The target is a DUF2508 family protein from Roseburia.

Target sequence: MLRFFQPEKTNDNHYTLLINDLHQTAQDLQDAYRNLENVIDPDLIDCYIYELNSVQMRYKFLLTSIRNYELRTQKNPEDFYTKNPLELSES

Starting minibinder sequence: MSLRERIEDYTKDLKLLARNQAELFEEVEKFVYAASKSEDPEKKETYGEIVDQLEEGMERNLKVFEKFVEERKEARKELKKEEGLNN

Backbone model:
């Protein structure tokens, strides 16, 4: 079961970047589908099919990364890659 | 069914699968975002369950997509052989 935390509560720039990248990847998938829908040339169809595969792999990586971040935040947020105390001390 | 007709059928199916994938992913993104903004733990859990179900659909869709990509690729190779032999 996927559990979501509020980003403001974590104040983690990394988590925010993952959510933004997920949004961008969703846009890329829509664009790739639109391009494929309108194409007749078989070679160009092949190109868009491979682009769709690439975007799908990015999606899977991002969602896995988001889930792993949420697990890490639950267990031990200070452990590995407590990346940057400076982000918390911004003036 | 001829090789050309088979390739066209795969292409048609791949377009439909791509549309389905894009629609499923848009739903995933919406629920991930909604969960990130909600202060209600019960809603966050519900949204996560929905995302899990959408991912299962995306995985099934992707498996069929990848199968059809390979089958279409093989049909296109065979068509090129036939055209090379005839021309």

All structures and outcomes described here are computed predictions, plausible but not verified by measurement.

The first mutant combines S36E and V51I and is predicted to bind more weakly than the starting design. On binder helix 1, Ser36 only grazes target Tyr15, whereas Glu36 lies against target Phe4. On helix 2, Val51 rests on target Leu63, but the larger Ile51 finds no lasting partner. The binder shifts, and its Gln21 loses a hydrogen bond to target Gln56. This mutant alone cannot show which substitution is responsible, and neither is kept.

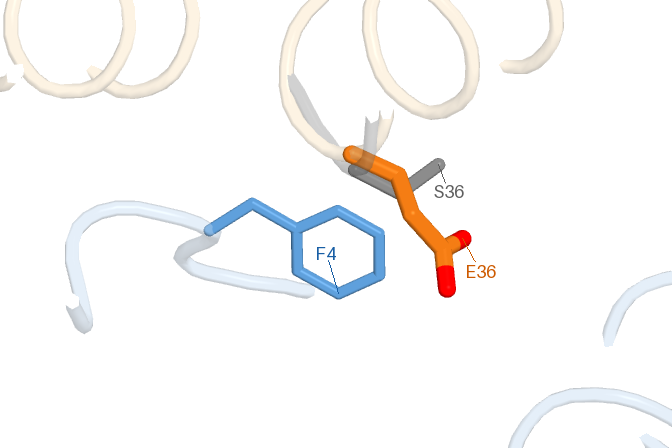
S36E beside target Phe4, with the old binder laid onto the new pose, the old side chain in gray, the new one in orange and the target in blue. Each close-up shows one of several predicted models, with close polar atoms joined by dashes; some don't hold up in repeat predictions, and the text doesn't count them.

Pairing R19L with G48I is disfavored by the calculation. Leu19 on binder helix 1 meets target Tyr33, as Arg19 does, but carries no charge. On helix 2, Gly48 has no stable contact, and the added bulk of Ile48 only brushes target Glu70 and Leu71. The backbone of binder Ala22 also loses its hydrogen bond to target Gln30. The two hydrophobic side chains appear to offer little in return, and the starting design is retained.

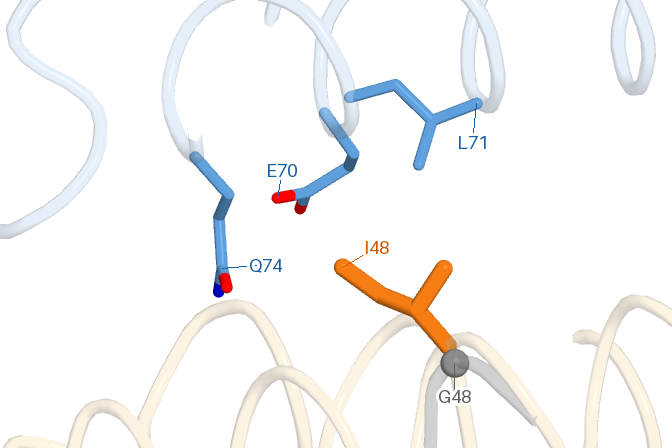
G48I with target Glu70, Leu71 and Gln74, the old binder superimposed on the new pose.

On its own, S36E is predicted to diminish binding. Glu36 makes fuller contact with target Tyr15 than serine does, while binder Glu29, two turns along the same helix, loses contact with target Ala26. Reaching the tyrosine is therefore not sufficient. One possible explanation is that a carboxylate sheds water next to the ring without gaining a positive partner.

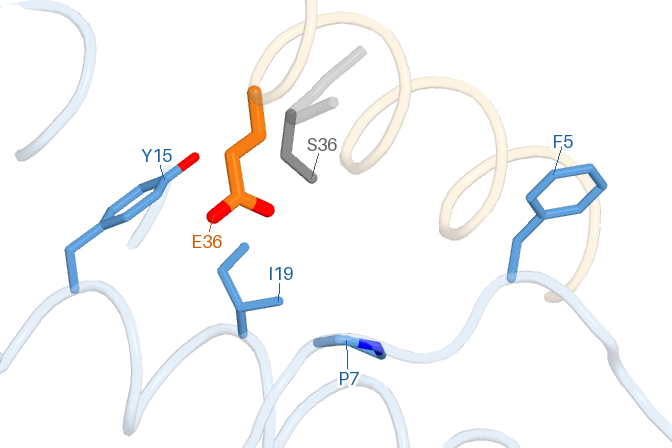
S36E with target Phe5, Pro7, Tyr15 and Ile19.

The D52E mutant leaves predicted binding essentially unchanged. Asp52 on binder helix 2 forms a salt bridge with target Arg67, whereas glutamate, with the same charge and an extra methylene, makes only marginal contact with it. The bridge seems to contribute little, as is common for ion pairs that compete with water. Asp52 stays.

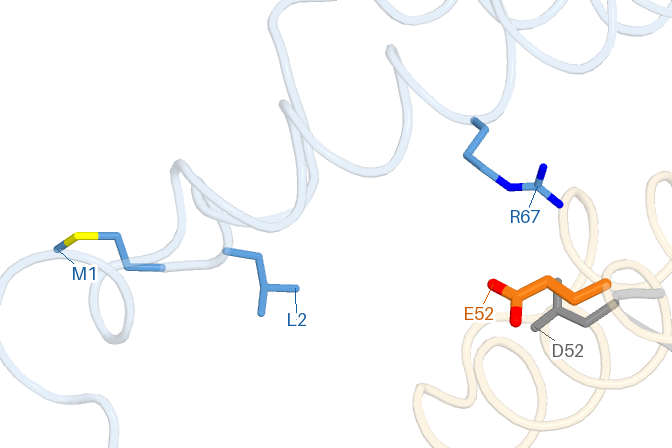
D52E with target Met1, Leu2 and Arg67.

With R19M, the binder is predicted to bind more weakly. Methionine is long and flexible like arginine and lies against the same target residue, Tyr33, so the contacts do not explain the difference. The charged guanidinium group may matter, since it can interact favorably with an aromatic ring or with acidic groups some distance away.

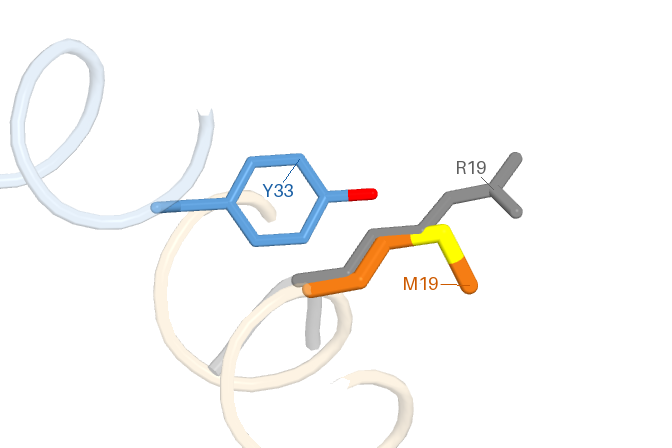
R19M beside target Tyr33.

The double substitution T11I and R19F is strongly disfavored by the calculation. On binder helix 1, Ile11 turns a glancing contact with target Ile45 into a full one, and Phe19 stays against target Tyr33. Binder Leu14 and Phe65 gain contacts with target Ile49 and Asn53, respectively. However, binder Lys15 moves its hydrogen bond from the backbone of target Val39 to that of Leu36, and binder Ala22 loses its bond to target Gln30. The added packing apparently fails to offset the polar changes, although the two substitutions cannot be judged separately.

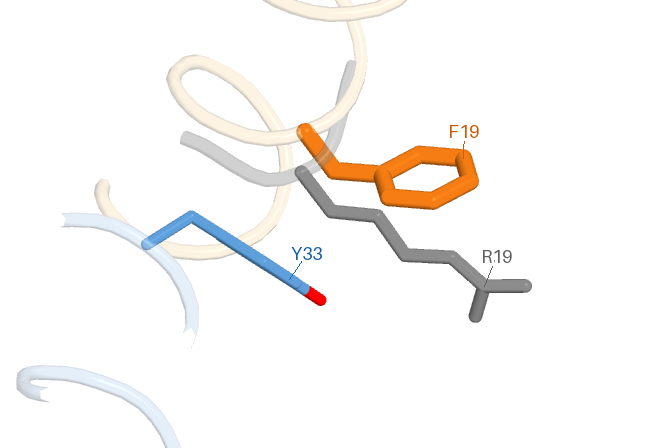
R19F beside target Tyr33.

R72D is predicted to diminish binding greatly. Arg72 on binder helix 2 forms a salt bridge with target Asp46, donates a hydrogen bond to the backbone of target Pro42 and lies along target Ile45. The short Asp72 keeps none of these interactions, and its negative charge is probably repelled by this acidic patch. The binder also shifts, and its Lys15 and Ala22 on the other helix lose their hydrogen bonds to the target.

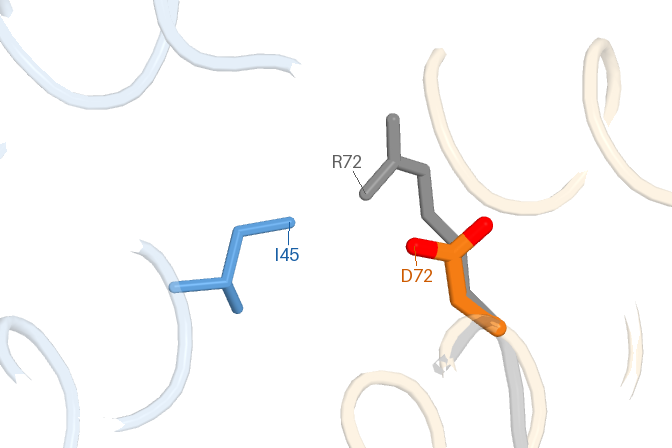
R72D with target Ile45, the old binder superimposed on the new pose.

The calculation neither favors nor disfavors D52T. Binder Thr52 hydrogen-bonds to target Arg67 in place of the aspartate's salt bridge. Together with D52E, this suggests that the position tolerates different polar side chains and does not require a charge. The starting sequence remains the best design so far.

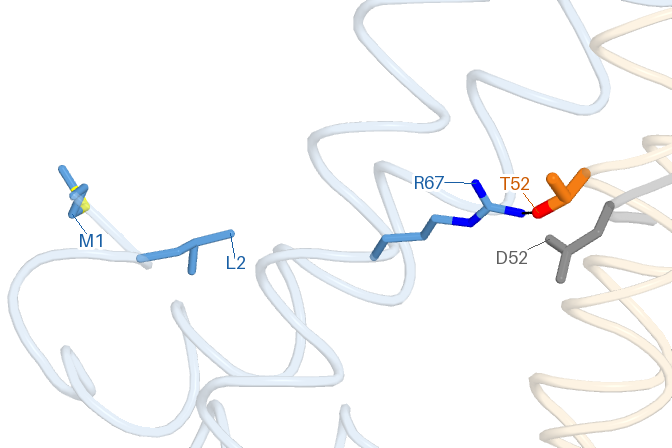
D52T with target Met1, Leu2 and Arg67.

A mutant carrying A22I and E59D is predicted to bind more tightly. On binder helix 1, Ala22 touches target Gln30 and Tyr33; Ile22 keeps both and also reaches target Leu29, although the backbone hydrogen bond to Gln30 is lost. On helix 2, the shorter Asp59 preserves the salt bridge with target Lys60.

As the binder shifts, its Leu14, Gln21 and Phe65 gain contacts with target Ile49, Leu29 and Asn53, respectively, while its Lys15 releases target Glu37 and Val39 and its Phe25 leaves target Leu22. Better hydrophobic filling around Leu29 is a plausible source of the gain, but neither substitution is tested alone. Both are carried forward in the new best design so far.

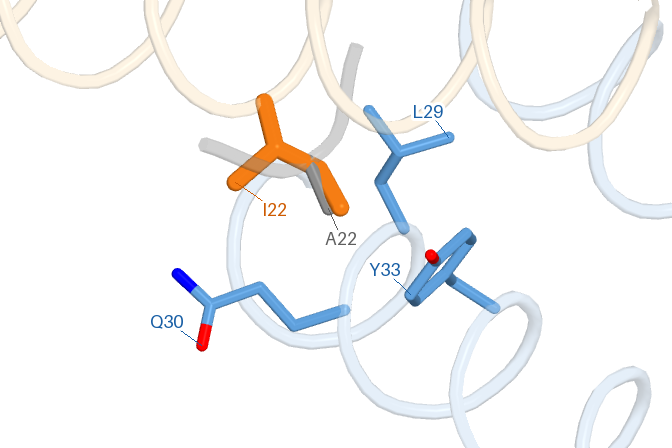
A22I with target Leu29, Gln30 and Tyr33.

On this background, E66Y is predicted to diminish binding sharply. Glu66 on binder helix 2 only skims target Asn53 and Met57. Tyr66 presses against target Leu52 and Asn53, but the binder adopts a different pose altogether. The bulky ring may not fit the existing arrangement, so that its local contacts come at the expense of the wider interface.

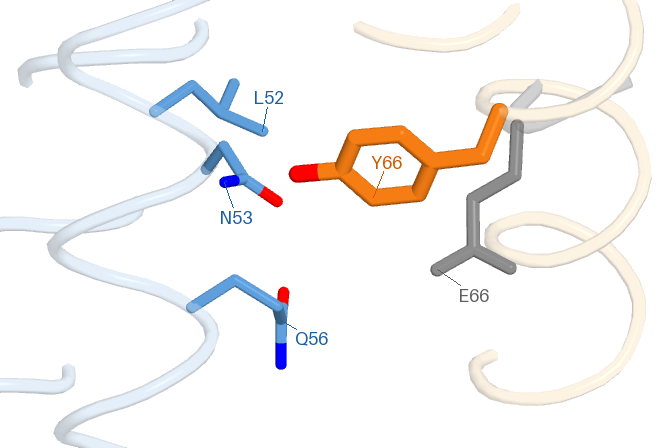
E66Y with target Leu52, Asn53 and Gln56, the old binder superimposed on the new pose.

Combining F65Q and K73V, both on helix 2, gives a mutant predicted to bind much more weakly. The ring of binder Phe65 sits against target Leu52 and Asn53, and Gln65 exchanges that packing for a hydrogen bond to target Gln56. Binder position 73 hardly engages target Tyr50 as either lysine or valine. On helix 1, Gln21 and Phe25 lose packing contacts and Glu29 loses its hydrogen bond to target His23. Removal of the aromatic ring is the likelier cause, though a contribution from K73V cannot be excluded.

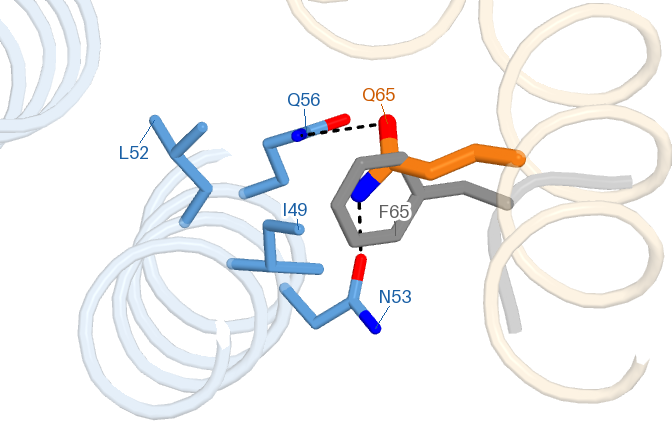
F65Q with target Ile49, Leu52, Asn53 and Gln56.

The calculation strongly disfavors E29M. Glu29 on binder helix 1 hydrogen-bonds to target His23, whereas Met29 simply rests against that histidine and target Leu22. The pose shifts, and although binder Phe25 regains target Leu22, both it and binder Gln21 lose target Leu29. The directional hydrogen bond may help to hold the helix in register in a way that nonpolar contact cannot.

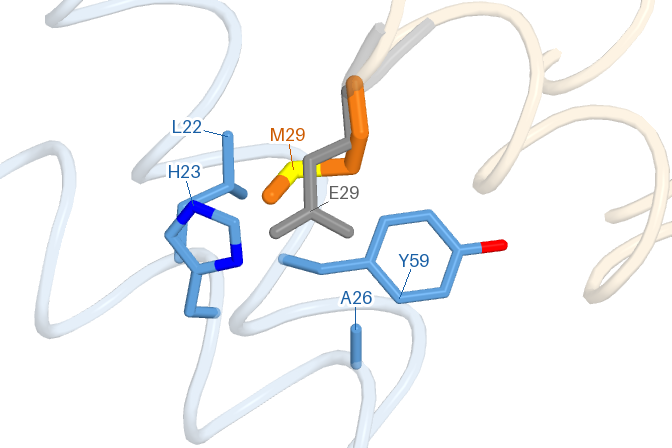
E29M with target Leu22, His23, Ala26 and Tyr59.

The I22P mutant is predicted to bind more weakly than the best design so far. Binder Pro22 still meets target Leu29 and Gln30 but, unlike isoleucine, does not reach target Tyr33, and the binder shifts. Proline also lacks the amide hydrogen needed for helical hydrogen bonding and may distort helix 1. Ile22 is retained.

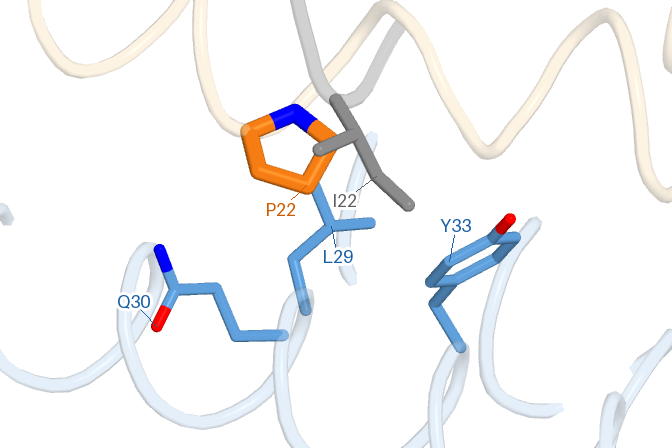
I22P with target Leu29, Gln30 and Tyr33.

S36H is predicted to boost binding. Where Ser36 scarcely reaches target Tyr15, binder His36 settles against it, and binder Glu29 gains both a hydrogen bond and packing with target Tyr59. Glutamate at position 36 also reaches Tyr15 in the starting background yet is disfavored, which suggests that a largely neutral aromatic ring suits this site better than a negative charge. His36 joins Ile22 and Asp59 in the best design so far.

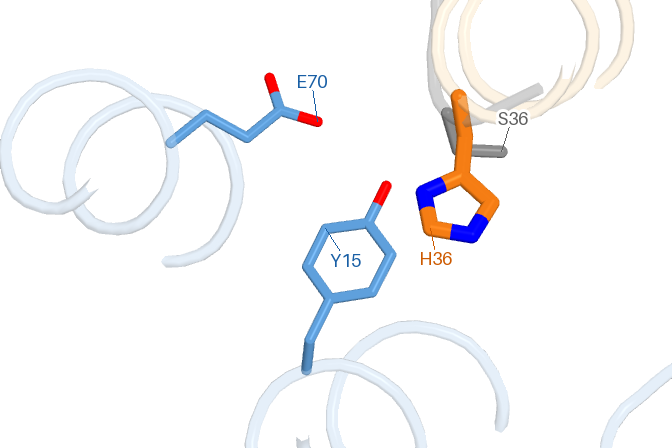
S36H with target Tyr15 and Glu70.

Introduced into that design, R72P is disfavored by the calculation. Here binder Arg72 pairs with target Asp46 and lies against target Ile49, while Pro72 makes no persistent contact. New interactions elsewhere, of binder Val28 with target Tyr59 and of binder His36 with target Glu70, do not compensate. As with R72D, the lost salt bridge and packing probably matter, and proline may also strain helix 2.

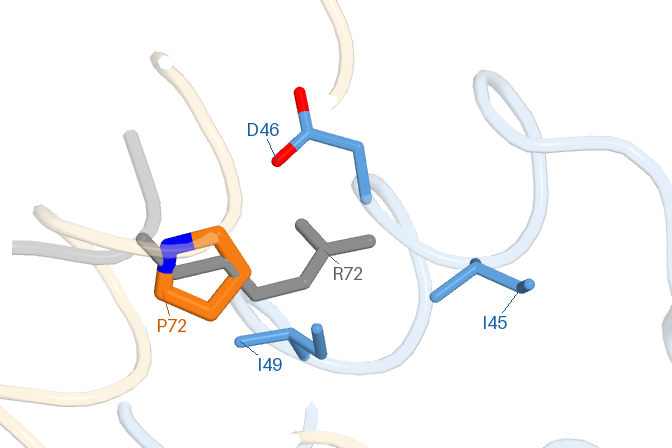
R72P with target Ile45, Asp46 and Ile49.

Predicted binding is about the same with V69A. Val69 on binder helix 2 contacts target Ile49 and Tyr50, whereas the smaller alanine only brushes Ile49. Binder Phe65 picks up a contact with Ile49, perhaps making up for the missing methyl groups, while binder Tyr33 loses target Phe5. The valine appears dispensable, but the substitution offers no clear advantage and is not adopted.

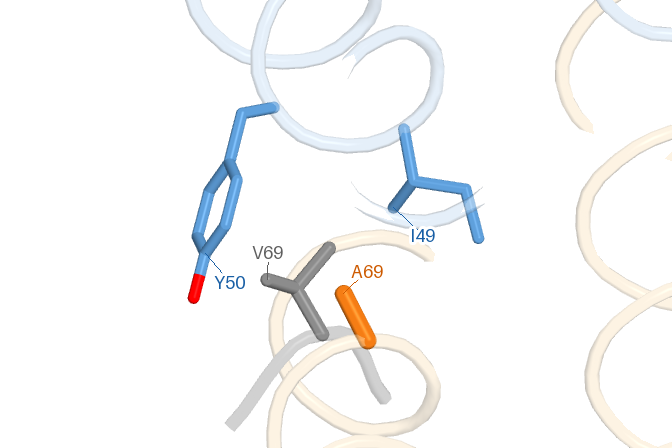
V69A with target Ile49 and Tyr50.

R19P is predicted to diminish binding. Binder Pro19 maintains contact with target Tyr33, but the neighboring Ala18 loses target Leu52, and binder Tyr33 loses target Phe5. A new salt bridge between binder Glu55 and target Lys60 is not enough to compensate. Proline may disturb helix 1, and since every mutant that replaces Arg19 is disfavored, loss of the arginine itself probably contributes.

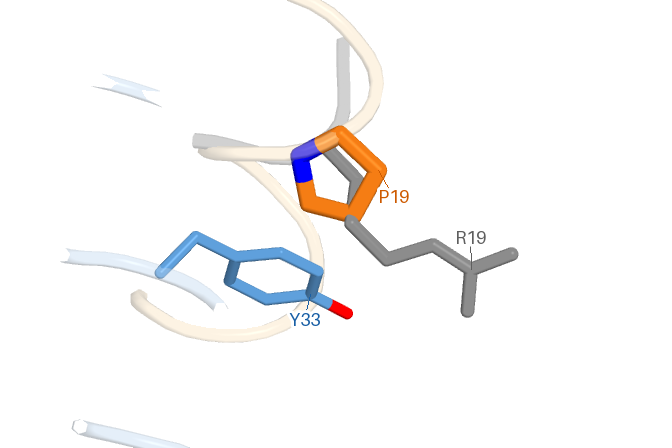
R19P beside target Tyr33.

The best design overall carries A22I, S36H and E59D and is predicted to bind much more tightly than the starting design, with a confidently modelled interface.

Final sequence: MSLRERIEDYTKDLKLLARNQIELFEEVEKFVYAAHKSEDPEKKETYGEIVDQLEEGMDRNLKVFEKFVEERKEARKELKKEEGLNN

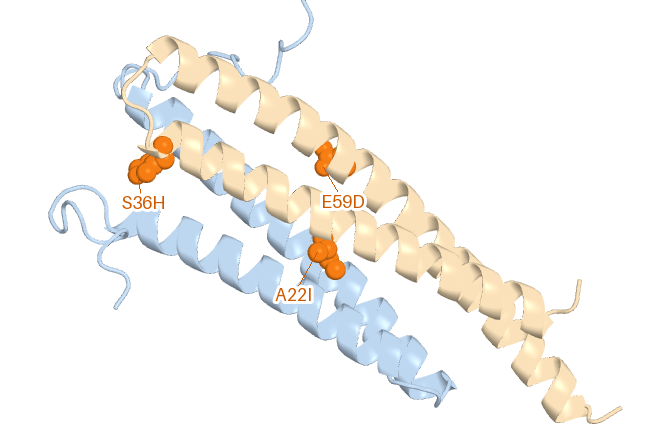
The whole final complex, with the target in pale blue, the binder in pale orange and the side chains changed by A22I, S36H and E59D as orange spheres.

Against this target, the predictions favor two helices that present a hydrophobic center supported by specific polar contacts. On binder helix 1, Ile22 and Phe25 cover target Leu29 and its neighbors, and Gln21 hydrogen-bonds to target Gln56. A branched hydrophobic residue appears to suit position 22, although its gain over alanine is seen only together with Asp59, which pairs with target Lys60. The calculation prefers arginine at binder position 19 beside target Tyr33, a hydrogen-bonding glutamate at 29 facing target His23 and Tyr59, and histidine at 36 against target Tyr15.

On binder helix 2, the predictions favor keeping the aromatic Phe65 against target Leu52 and Asn53, and the long, positive Arg72, which joins Arg76 at the acidic patch formed by target Asp43 and Asp46. Binder positions 52 and 69 are more permissive, accepting other polar residues and alanine, respectively. The changes to avoid, according to the calculation, are negative charge at binder positions 36 and 72, nonpolar replacements for Arg19 or Glu29, a bulky ring at 66, and proline within the contacting helices. Added local packing does not reliably improve predicted binding, particularly when it displaces established polar interactions.